An antibody Fv against the acidic face of an acyl carrier protein

The target is acyl carrier protein (ACP) from Mycoplasmatota: MENVKAKIIENFTRLARKKVVETDVVKDLKIDSLDLAEIIVLAEEEFNISISDQELMQIVTVQDVVDLVLSKV

The starting antibody Fv has these heavy and light variable domains: VH: EVKLVESGGGLVQPGGSLRLACATSGFNFSKYSMSWVRQPPGKALEWLGFIRDEDSGETTEYSASVKGRFTISRDNSQSSLYLQMNTLRAEDSATYYCARISRPPLTISRYWGQGTLVTVSA VL: DIVMTQSPSSLAVSAGEKVTMNCKSSQSVYNSNYKRNALAWYQQKPGQSPKLLIYWASTRFSGVPDRFTGSGSGTDFALTISSVQAEDLAVYYCKQSYNGHTFGGGTKLEIK

Computed backbone of the complex, before any changes:
Amino acid sequence: MENVKAKIIENFTRLARKKVVETDVVKDLKIDSLDLAEIIVLAEEEFNISISDQELMQIVTVQDVVDLVLSKV
Amino acid sequence: EVKLVESGGGLVQPGGSLRLACATSGFNFSKYSMSWVRQPPGKALEWLGFIRDEDSGETTEYSASVKGRFTISRDNSQSSLYLQMNTLRAEDSATYYCARISRPPLTISRYWGQGTLVTVSA
Amino acid sequence: DIVMTQSPSSLAVSAGEKVTMNCKSSQSVYNSNYKRNALAWYQQKPGQSPKLLIYWASTRFSGVPDRFTGSGSGTDFALTISSVQAEDLAVYYCKQSYNGHTFGGGTKLEIK
Repeated sequence: MENVKAKIIENFTRLARKKVVETDVVKDLKIDSLDLAEIIVLAEEEFNISISDQELMQIVTVQDVVDLVLSKV
Repeated sequence: EVKLVESGGGLVQPGGSLRLACATSGFNFSKYSMSWVRQPPGKALEWLGFIRDEDSGETTEYSASVKGRFTISRDNSQSSLYLQMNTLRAEDSATYYCARISRPPLTISRYWGQGTLVTVSA
Repeated sequence: DIVMTQSPSSLAVSAGEKVTMNCKSSQSVYNSNYKRNALAWYQQKPGQSPKLLIYWASTRFSGVPDRFTGSGSGTDFALTISSVQAEDLAVYYCKQSYNGHTFGGGTKLEIK
């Protein structure tokens, strides 16, 4: 389960090209909608979950992505 | 866990027909595009076609090599993918795999079945 | 139809050596909507189903060792293994997904 947070932060860090912490607001990371879609699809593939568009609209912080993935594993 | 299990392979005569099934479990099948890929013994992988997810209208596309002879379909209520193969030829002998296609934008296949062997011989 | 041509068809190297294999498409596989090359690399070990290594030409999928590097753009692509391990014995396929889907003919890697 620690693996989930670490992998999500790793993908955000790769795409934001700077250090990312779970409290960061996603919009402030200056990643575009394609980058976020990549992170979400990678999480779906890696953790075998499905994330709805409605659930995506509720995301504000990196921790929100982590919590959403954890709720489905 | 994601599982894809192909079945329905076997020995068939040239000109014959065969229907393959891919039974899936461990994911929401209706949300994913699915593909069929074959591999003749000792030869390269060949993509055959795919069928889109339910929200995208379940439309199909085929490689030129099988278009008109093979039909891909799905039954979302049974989480199952099908390949109807008609007018079979010796060159259709192969192991047939099903694979899940990730949602856009990635369009990748992490999950594959084990394959089912089809032998077309006179 | 987009034709994918891989070279060489086979090669054999000693463990620890660097290898590069090539994949050429008959037309560009760059998707302007995604601003990415729709090119993936798959590994198939003997008796196994294919396994995804690289997507979008150069992005390693999760869990893929960093000795695997994808490169190239447009029509010319390469997969490099910086220090080949015994478990890398496999056939490697490139696959385009720009217009339809097409695998290359494969490159068989053997370890001496």

The site centres on a helical stretch where the acidic Asp35, Glu38, Glu44, Glu45 and Glu46 surround the nonpolar Leu34, Ala37, Val41 and Leu42. A loop from Asn48 to Ile51 follows, with Asp53, Lys7 and Arg14 at the margins. Antibody residues are always marked heavy or light and numbered sequentially along each chain; unmarked residues belong to the target.

Every structure and outcome here is computed, and none rests on a binding measurement. Each variant is made from the best design so far, called the reference, and compared with it. The starting Fv is the first reference.

The heavy P104G and light F61A change is predicted to hurt binding severely. In the reference, heavy Pro104 in CDR-H3 only grazes Val41, while light Phe61 in CDR-L2 rests on Leu42 and Glu45. The variant yields no reliable model of the complex. Glycine may loosen the loop and alanine removes an aromatic surface, but their effects cannot be separated.

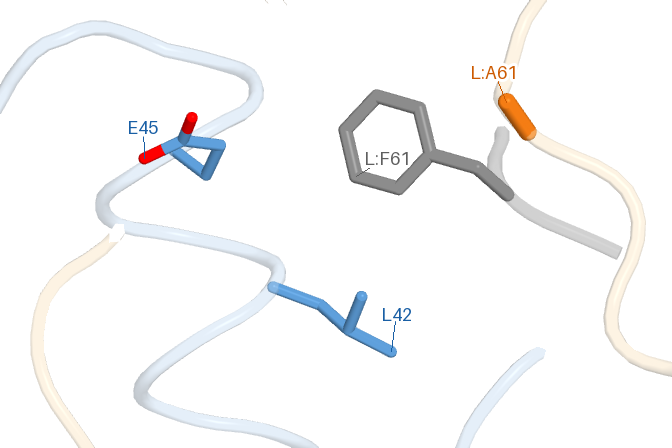
Light F61A is shown beside Leu42 and Glu45, with the old side chain gray, the new one orange and target residues blue. In every panel, a dashed line is a polar contact in that particular model; only those that persist from model to model count as bonds in the text.

With heavy S102H/P105F in place, the target is predicted to be engaged far worse than by the reference. Heavy Ser102 lies against Glu45, and heavy Pro105 against Leu34 and Ala37. Both replacements are bulkier and could crowd the meeting of CDR-H3 with the helix, although the variant's placement is too uncertain to show this.

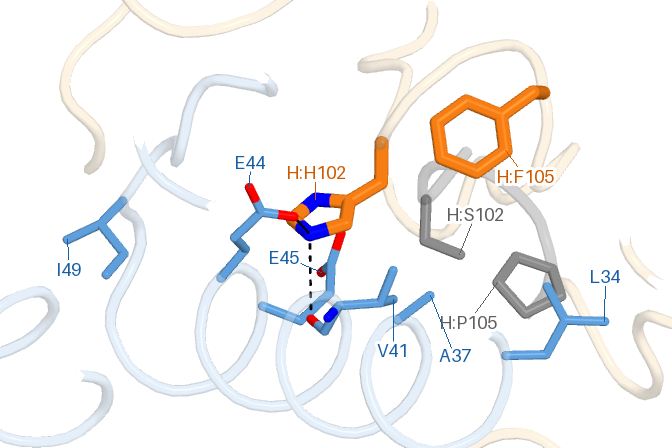
Heavy S102H/P105F is shown with Leu34, Ala37, Val41, Glu44, Glu45 and Ile49.

Taken as a whole, the heavy S102Y and light Y34Q/W56K variant is expected to bind much less tightly than the reference. It puts a large ring at the serine beside Glu45 and removes the rings that light Tyr34 and light Trp56 lay on Leu34 and Glu38. No dependable arrangement emerges, so any attraction between the new lysine and Glu38 remains conjecture.

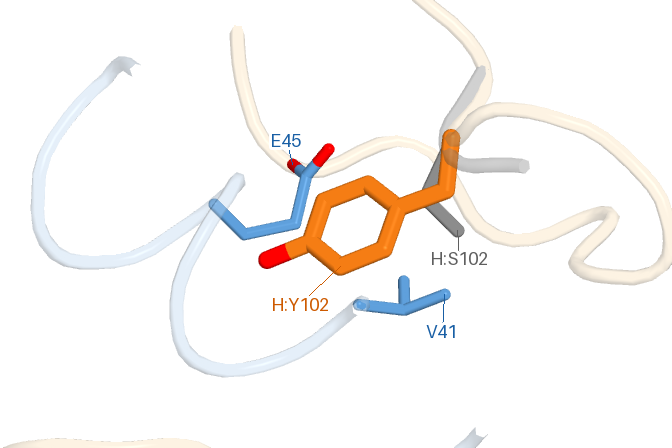
Heavy S102Y is overlaid on the reference pose near Val41 and Glu45.

Benchmarked against the reference, the heavy R103H and light W56H variant ranks higher for predicted binding. Heavy Arg103 forms a salt bridge with Glu44 and a hydrogen bond to the Ile51 backbone; histidine gives these up and leans on Val41. Light His56 keeps the contact with Glu38. Nearby, light Arg36 gains a salt bridge to Glu38, light Tyr55 bonds to Arg14, and heavy Pro105 shifts from Leu34 to Glu38. This rearrangement may outweigh the lost bonds. Both mutations are carried into the new reference.

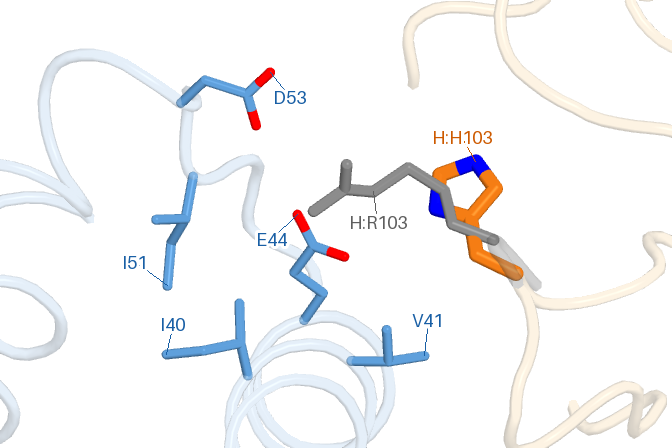
Heavy R103H is shown among Ile40, Val41, Glu44, Ile51 and Asp53.

For heavy H103R with light V29L/H56W, the computed binding verdict is unfavorable. The two reversions restore the bonds from heavy Arg103 to Glu44 and Ile51, but the new contacts around Glu38 and Arg14 disappear. Light position 29 makes no lasting contact as valine or leucine. The variant is nearly the starting Fv again, which fits its lower standing.

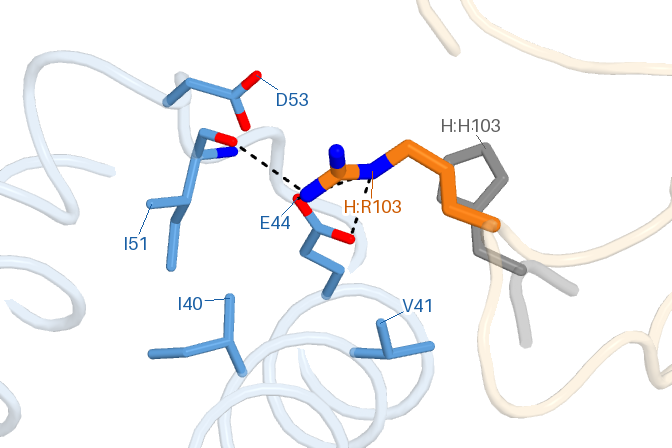
Heavy H103R is shown with Ile40, Val41, Glu44, Ile51 and Asp53.

The heavy Y32N/H103M change is predicted to hurt binding greatly. Heavy Tyr32 in CDR-H1 only brushes Glu45, and heavy His103 covers Val41. Methionine could in principle suit a valine, but neither replacement brings positive charge to the neighboring glutamates. The complex no longer settles convincingly, and the earlier contacts do not reveal why.

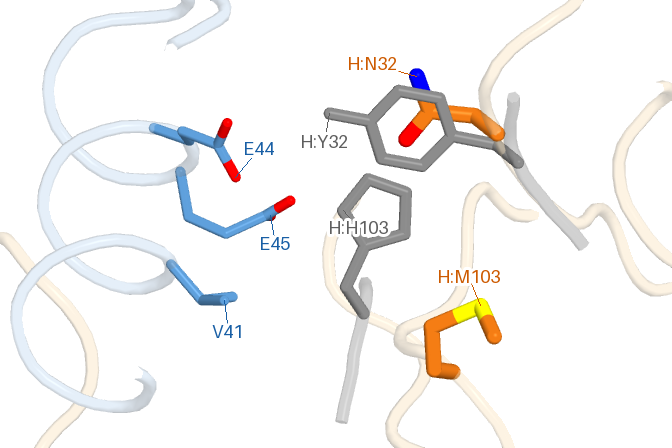
Heavy Y32N/H103M is overlaid on the reference pose beside Val41, Glu44 and Glu45.

With heavy H103R/Y111M in place, modelled engagement of the target is worse than with the reference. The arginine keeps the Val41 contact and adds a salt bridge to Glu44. Methionine, however, lacks the hydroxyl of heavy Tyr111 and loses its hydrogen bond to the Glu45 backbone, while heavy Val2 leaves Asn48. These losses at the edge of the site plausibly cost more than the salt bridge returns.

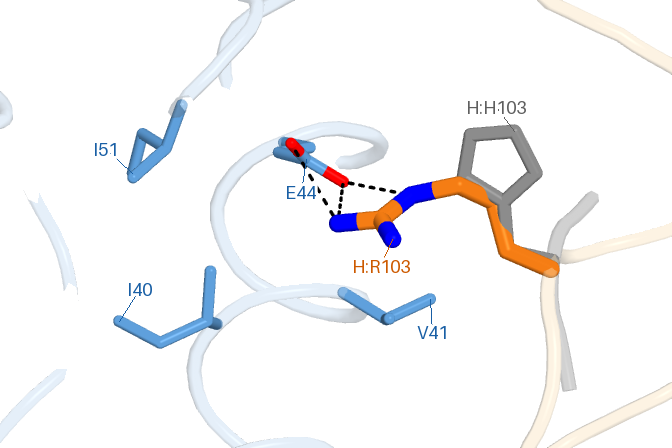
Heavy H103R is shown near Ile40, Val41, Glu44 and Ile51.

Taken together, heavy S102N and light Y34N are expected to weaken binding greatly. The first enlarges the serine against Glu45, and the second shrinks the tyrosine on Leu34. No trustworthy complex results. This is another poor outcome that includes a larger residue at heavy position 102, suggesting limited room there, though no variant tests that position alone.

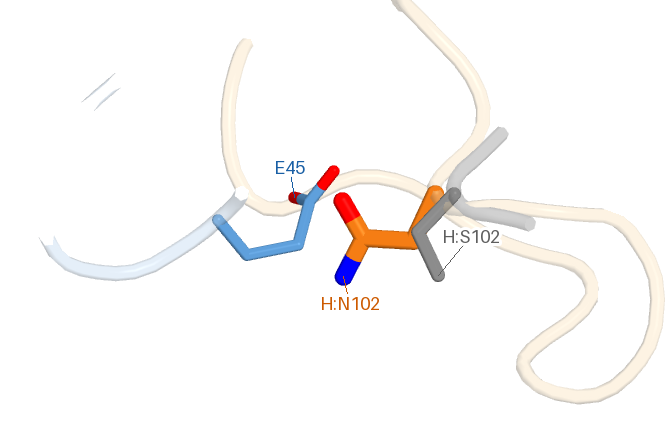
Heavy S102N is overlaid on the reference pose next to Glu45.

Set against the reference, the light N33Q/T59D variant ranks about equally for predicted binding. Light position 33 stays at the fringe of Leu34. Light Thr59 touches Arg14, and aspartate turns this contact into a salt bridge while bringing a like charge close to Glu38. Attraction and repulsion may cancel, and the reference is retained.

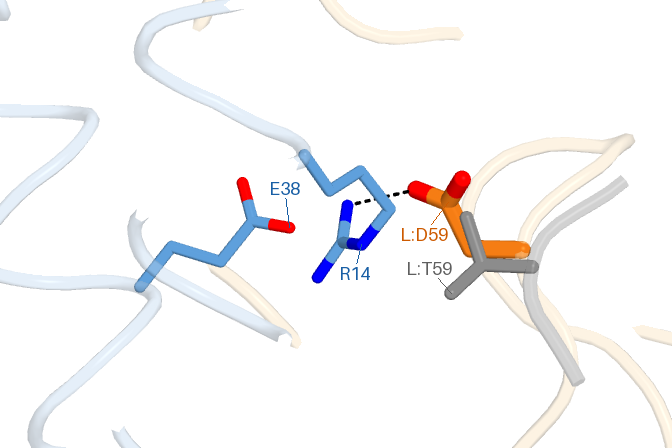
Light T59D is shown with Arg14 and Glu38.

For light Y34D/Y55W, the predicted binding verdict is strongly unfavorable. Light Tyr34 covers Leu34, and the framework residue light Tyr55 bonds to Arg14 while resting on Leu42. Aspartate brings negative charge toward an acidic face, and tryptophan exchanges the hydroxyl for extra bulk. Either could be responsible, since the variant finds no well-defined position on the target.

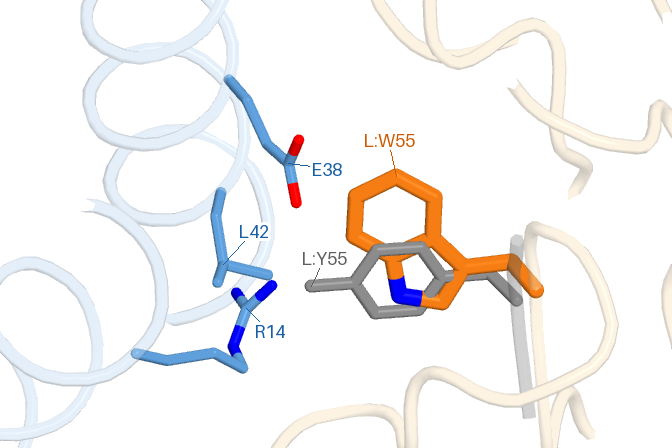
Light Y55W is overlaid on the reference pose among Arg14, Glu38 and Leu42.

The heavy Y32R/H103R and light Y34N change is predicted to help binding. Where tyrosine only brushed Glu45, heavy Arg32 forms a salt bridge with it and hydrogen bonds to the backbones of Glu44 and Ile49. Heavy Arg103 keeps Val41, pairs with Glu44 and Asp53, and bonds to the Ile51 backbone. Light Asn34 still touches Leu34, so tyrosine is not essential there. Heavy Lys31 reaches Ser50 and heavy Arg100 bonds to Asn48, although heavy Tyr111 loses its bond to Glu45 and light Phe61 leaves Leu42.

Arginine at heavy position 103 has also appeared in poorer variants, so the gain probably depends on its company, most plausibly heavy Arg32. All three mutations enter the reference.

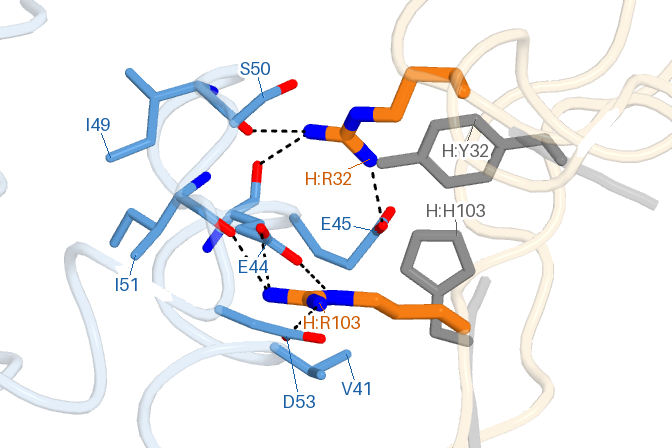
Heavy Y32R/H103R is shown with Val41, Glu44, Glu45, Ile49, Ser50, Ile51 and Asp53.

With heavy S102T/R103E/P104K in place, the target is predicted to be engaged less well than by the reference. Threonine fits, touching Val41 and hydrogen bonding to Glu45, while lysine grazes Val41 as proline did. Heavy Glu103 holds none of the arginine's contacts, and the antibody also loses packing on Ser50, Leu42 and Leu34. Charge reversal beside Glu44 and Asp53 is the likeliest cause.

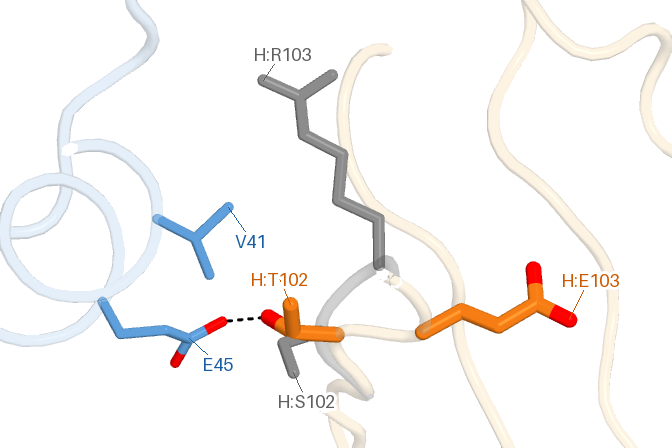
Heavy S102T/R103E is shown near Val41 and Glu45, with the earlier binder overlaid on the new pose.

Taken as a whole, the light A38D/H56W variant is expected to bind more tightly than the reference. Light position 38 has no persistent target contact before or after. Light Trp56 spans Leu34 and Glu38, whereas histidine reached only Glu38. Heavy Pro105 returns to Leu34 and heavy Arg110 pairs with Glu46, while heavy Leu106 leaves Leu42 and light Arg36 loses its bridge to Glu38. Better coverage of Leu34 may explain the gain, but tryptophan also featured in an earlier setback, and the aspartate could act indirectly. Both mutations are carried forward.

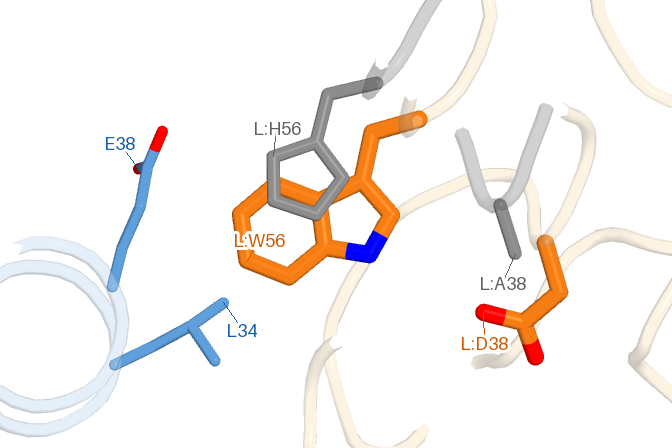
Light A38D/H56W is shown with Leu34 and Glu38.

Compared with the reference, the heavy R32K and light R36W variant ranks far lower for predicted binding. Lysine keeps the Glu45 salt bridge and the Ile49 backbone bond but misses the Glu44 backbone, perhaps because it lacks arginine's broad array of donors. Light Trp36 still rests on Leu34 but cannot replace the salt bridge to Asp35. Polar contacts thus weaken at both ends of the site.

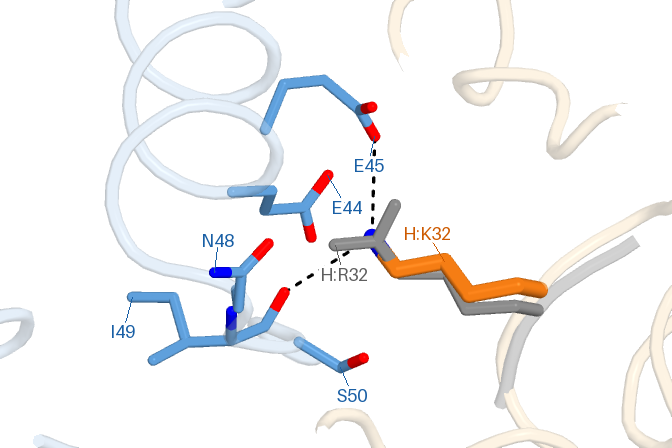
Heavy R32K is shown with Glu44, Glu45, Asn48, Ile49 and Ser50.

For heavy F27M/R103E/R110Y, the computed binding verdict is sharply unfavorable. Heavy Phe27 is only marginally in contact with Asn48, but heavy Arg103 pairs with Glu44 and Asp53, and heavy Arg110 holds Glu46 and the Glu45 backbone. The variant has no credible docking arrangement, probably because positive charge is removed or reversed opposite the acidic cluster.

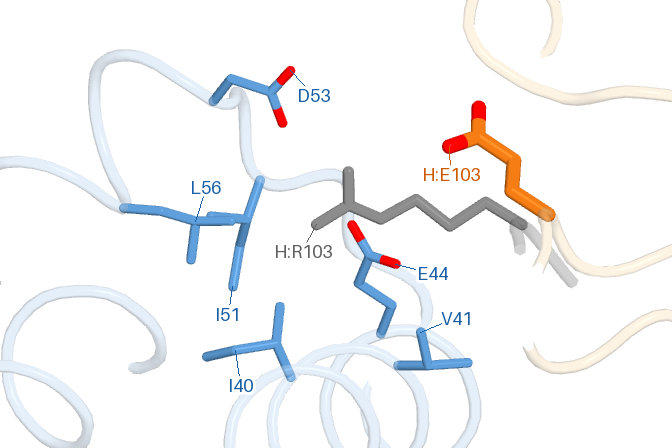
Heavy R103E is overlaid on the reference pose among Ile40, Val41, Glu44, Ile51, Asp53 and Leu56.

The best design overall is the reference established by light A38D/H56W: VH: EVKLVESGGGLVQPGGSLRLACATSGFNFSKRSMSWVRQPPGKALEWLGFIRDEDSGETTEYSASVKGRFTISRDNSQSSLYLQMNTLRAEDSATYYCARISRPPLTISRYWGQGTLVTVSA VL: DIVMTQSPSSLAVSAGEKVTMNCKSSQSVYNSNNKRNDLAWYQQKPGQSPKLLIYWASTRFSGVPDRFTGSGSGTDFALTISSVQAEDLAVYYCKQSYNGHTFGGGTKLEIK

Its net mutations are heavy Y32R and light Y34N/A38D, since heavy Arg103 and light Trp56 have returned to their starting identities. It ranks far above the starting Fv for predicted binding, with a confidently modelled interface.

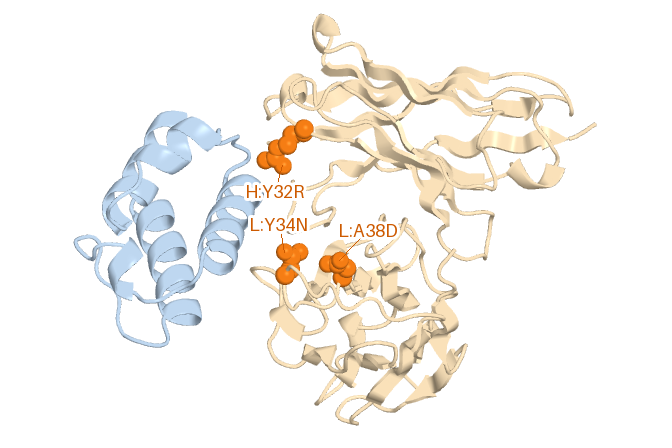
The final complex is shown with the target pale blue, the antibody pale orange and the side chains that differ from the start as orange spheres.

For this target, the predictions favor positive charge around a compact nonpolar centre. Arginines at heavy positions 32, 100, 103 and 110 meet Glu44, Glu45, Glu46, Asp53 and nearby backbone, while light Arg36 pairs with Asp35. Between them, heavy Pro105 and Leu106 and light Tyr55, Trp56 and Phe61 cover Leu34, Ala37, Glu38, Val41 and Leu42. Heavy position 102 appears to suit a small side chain, and light position 34 accepts asparagine.

The predictions disfavor acids facing the target's carboxylates, bulk at heavy positions 102 and 105, and loss of the peripheral salt bridges. Because every variant combines mutations, these preferences are inferences, and heavy position 103 and light position 56 show how a residue's worth can depend on the rest of the interface.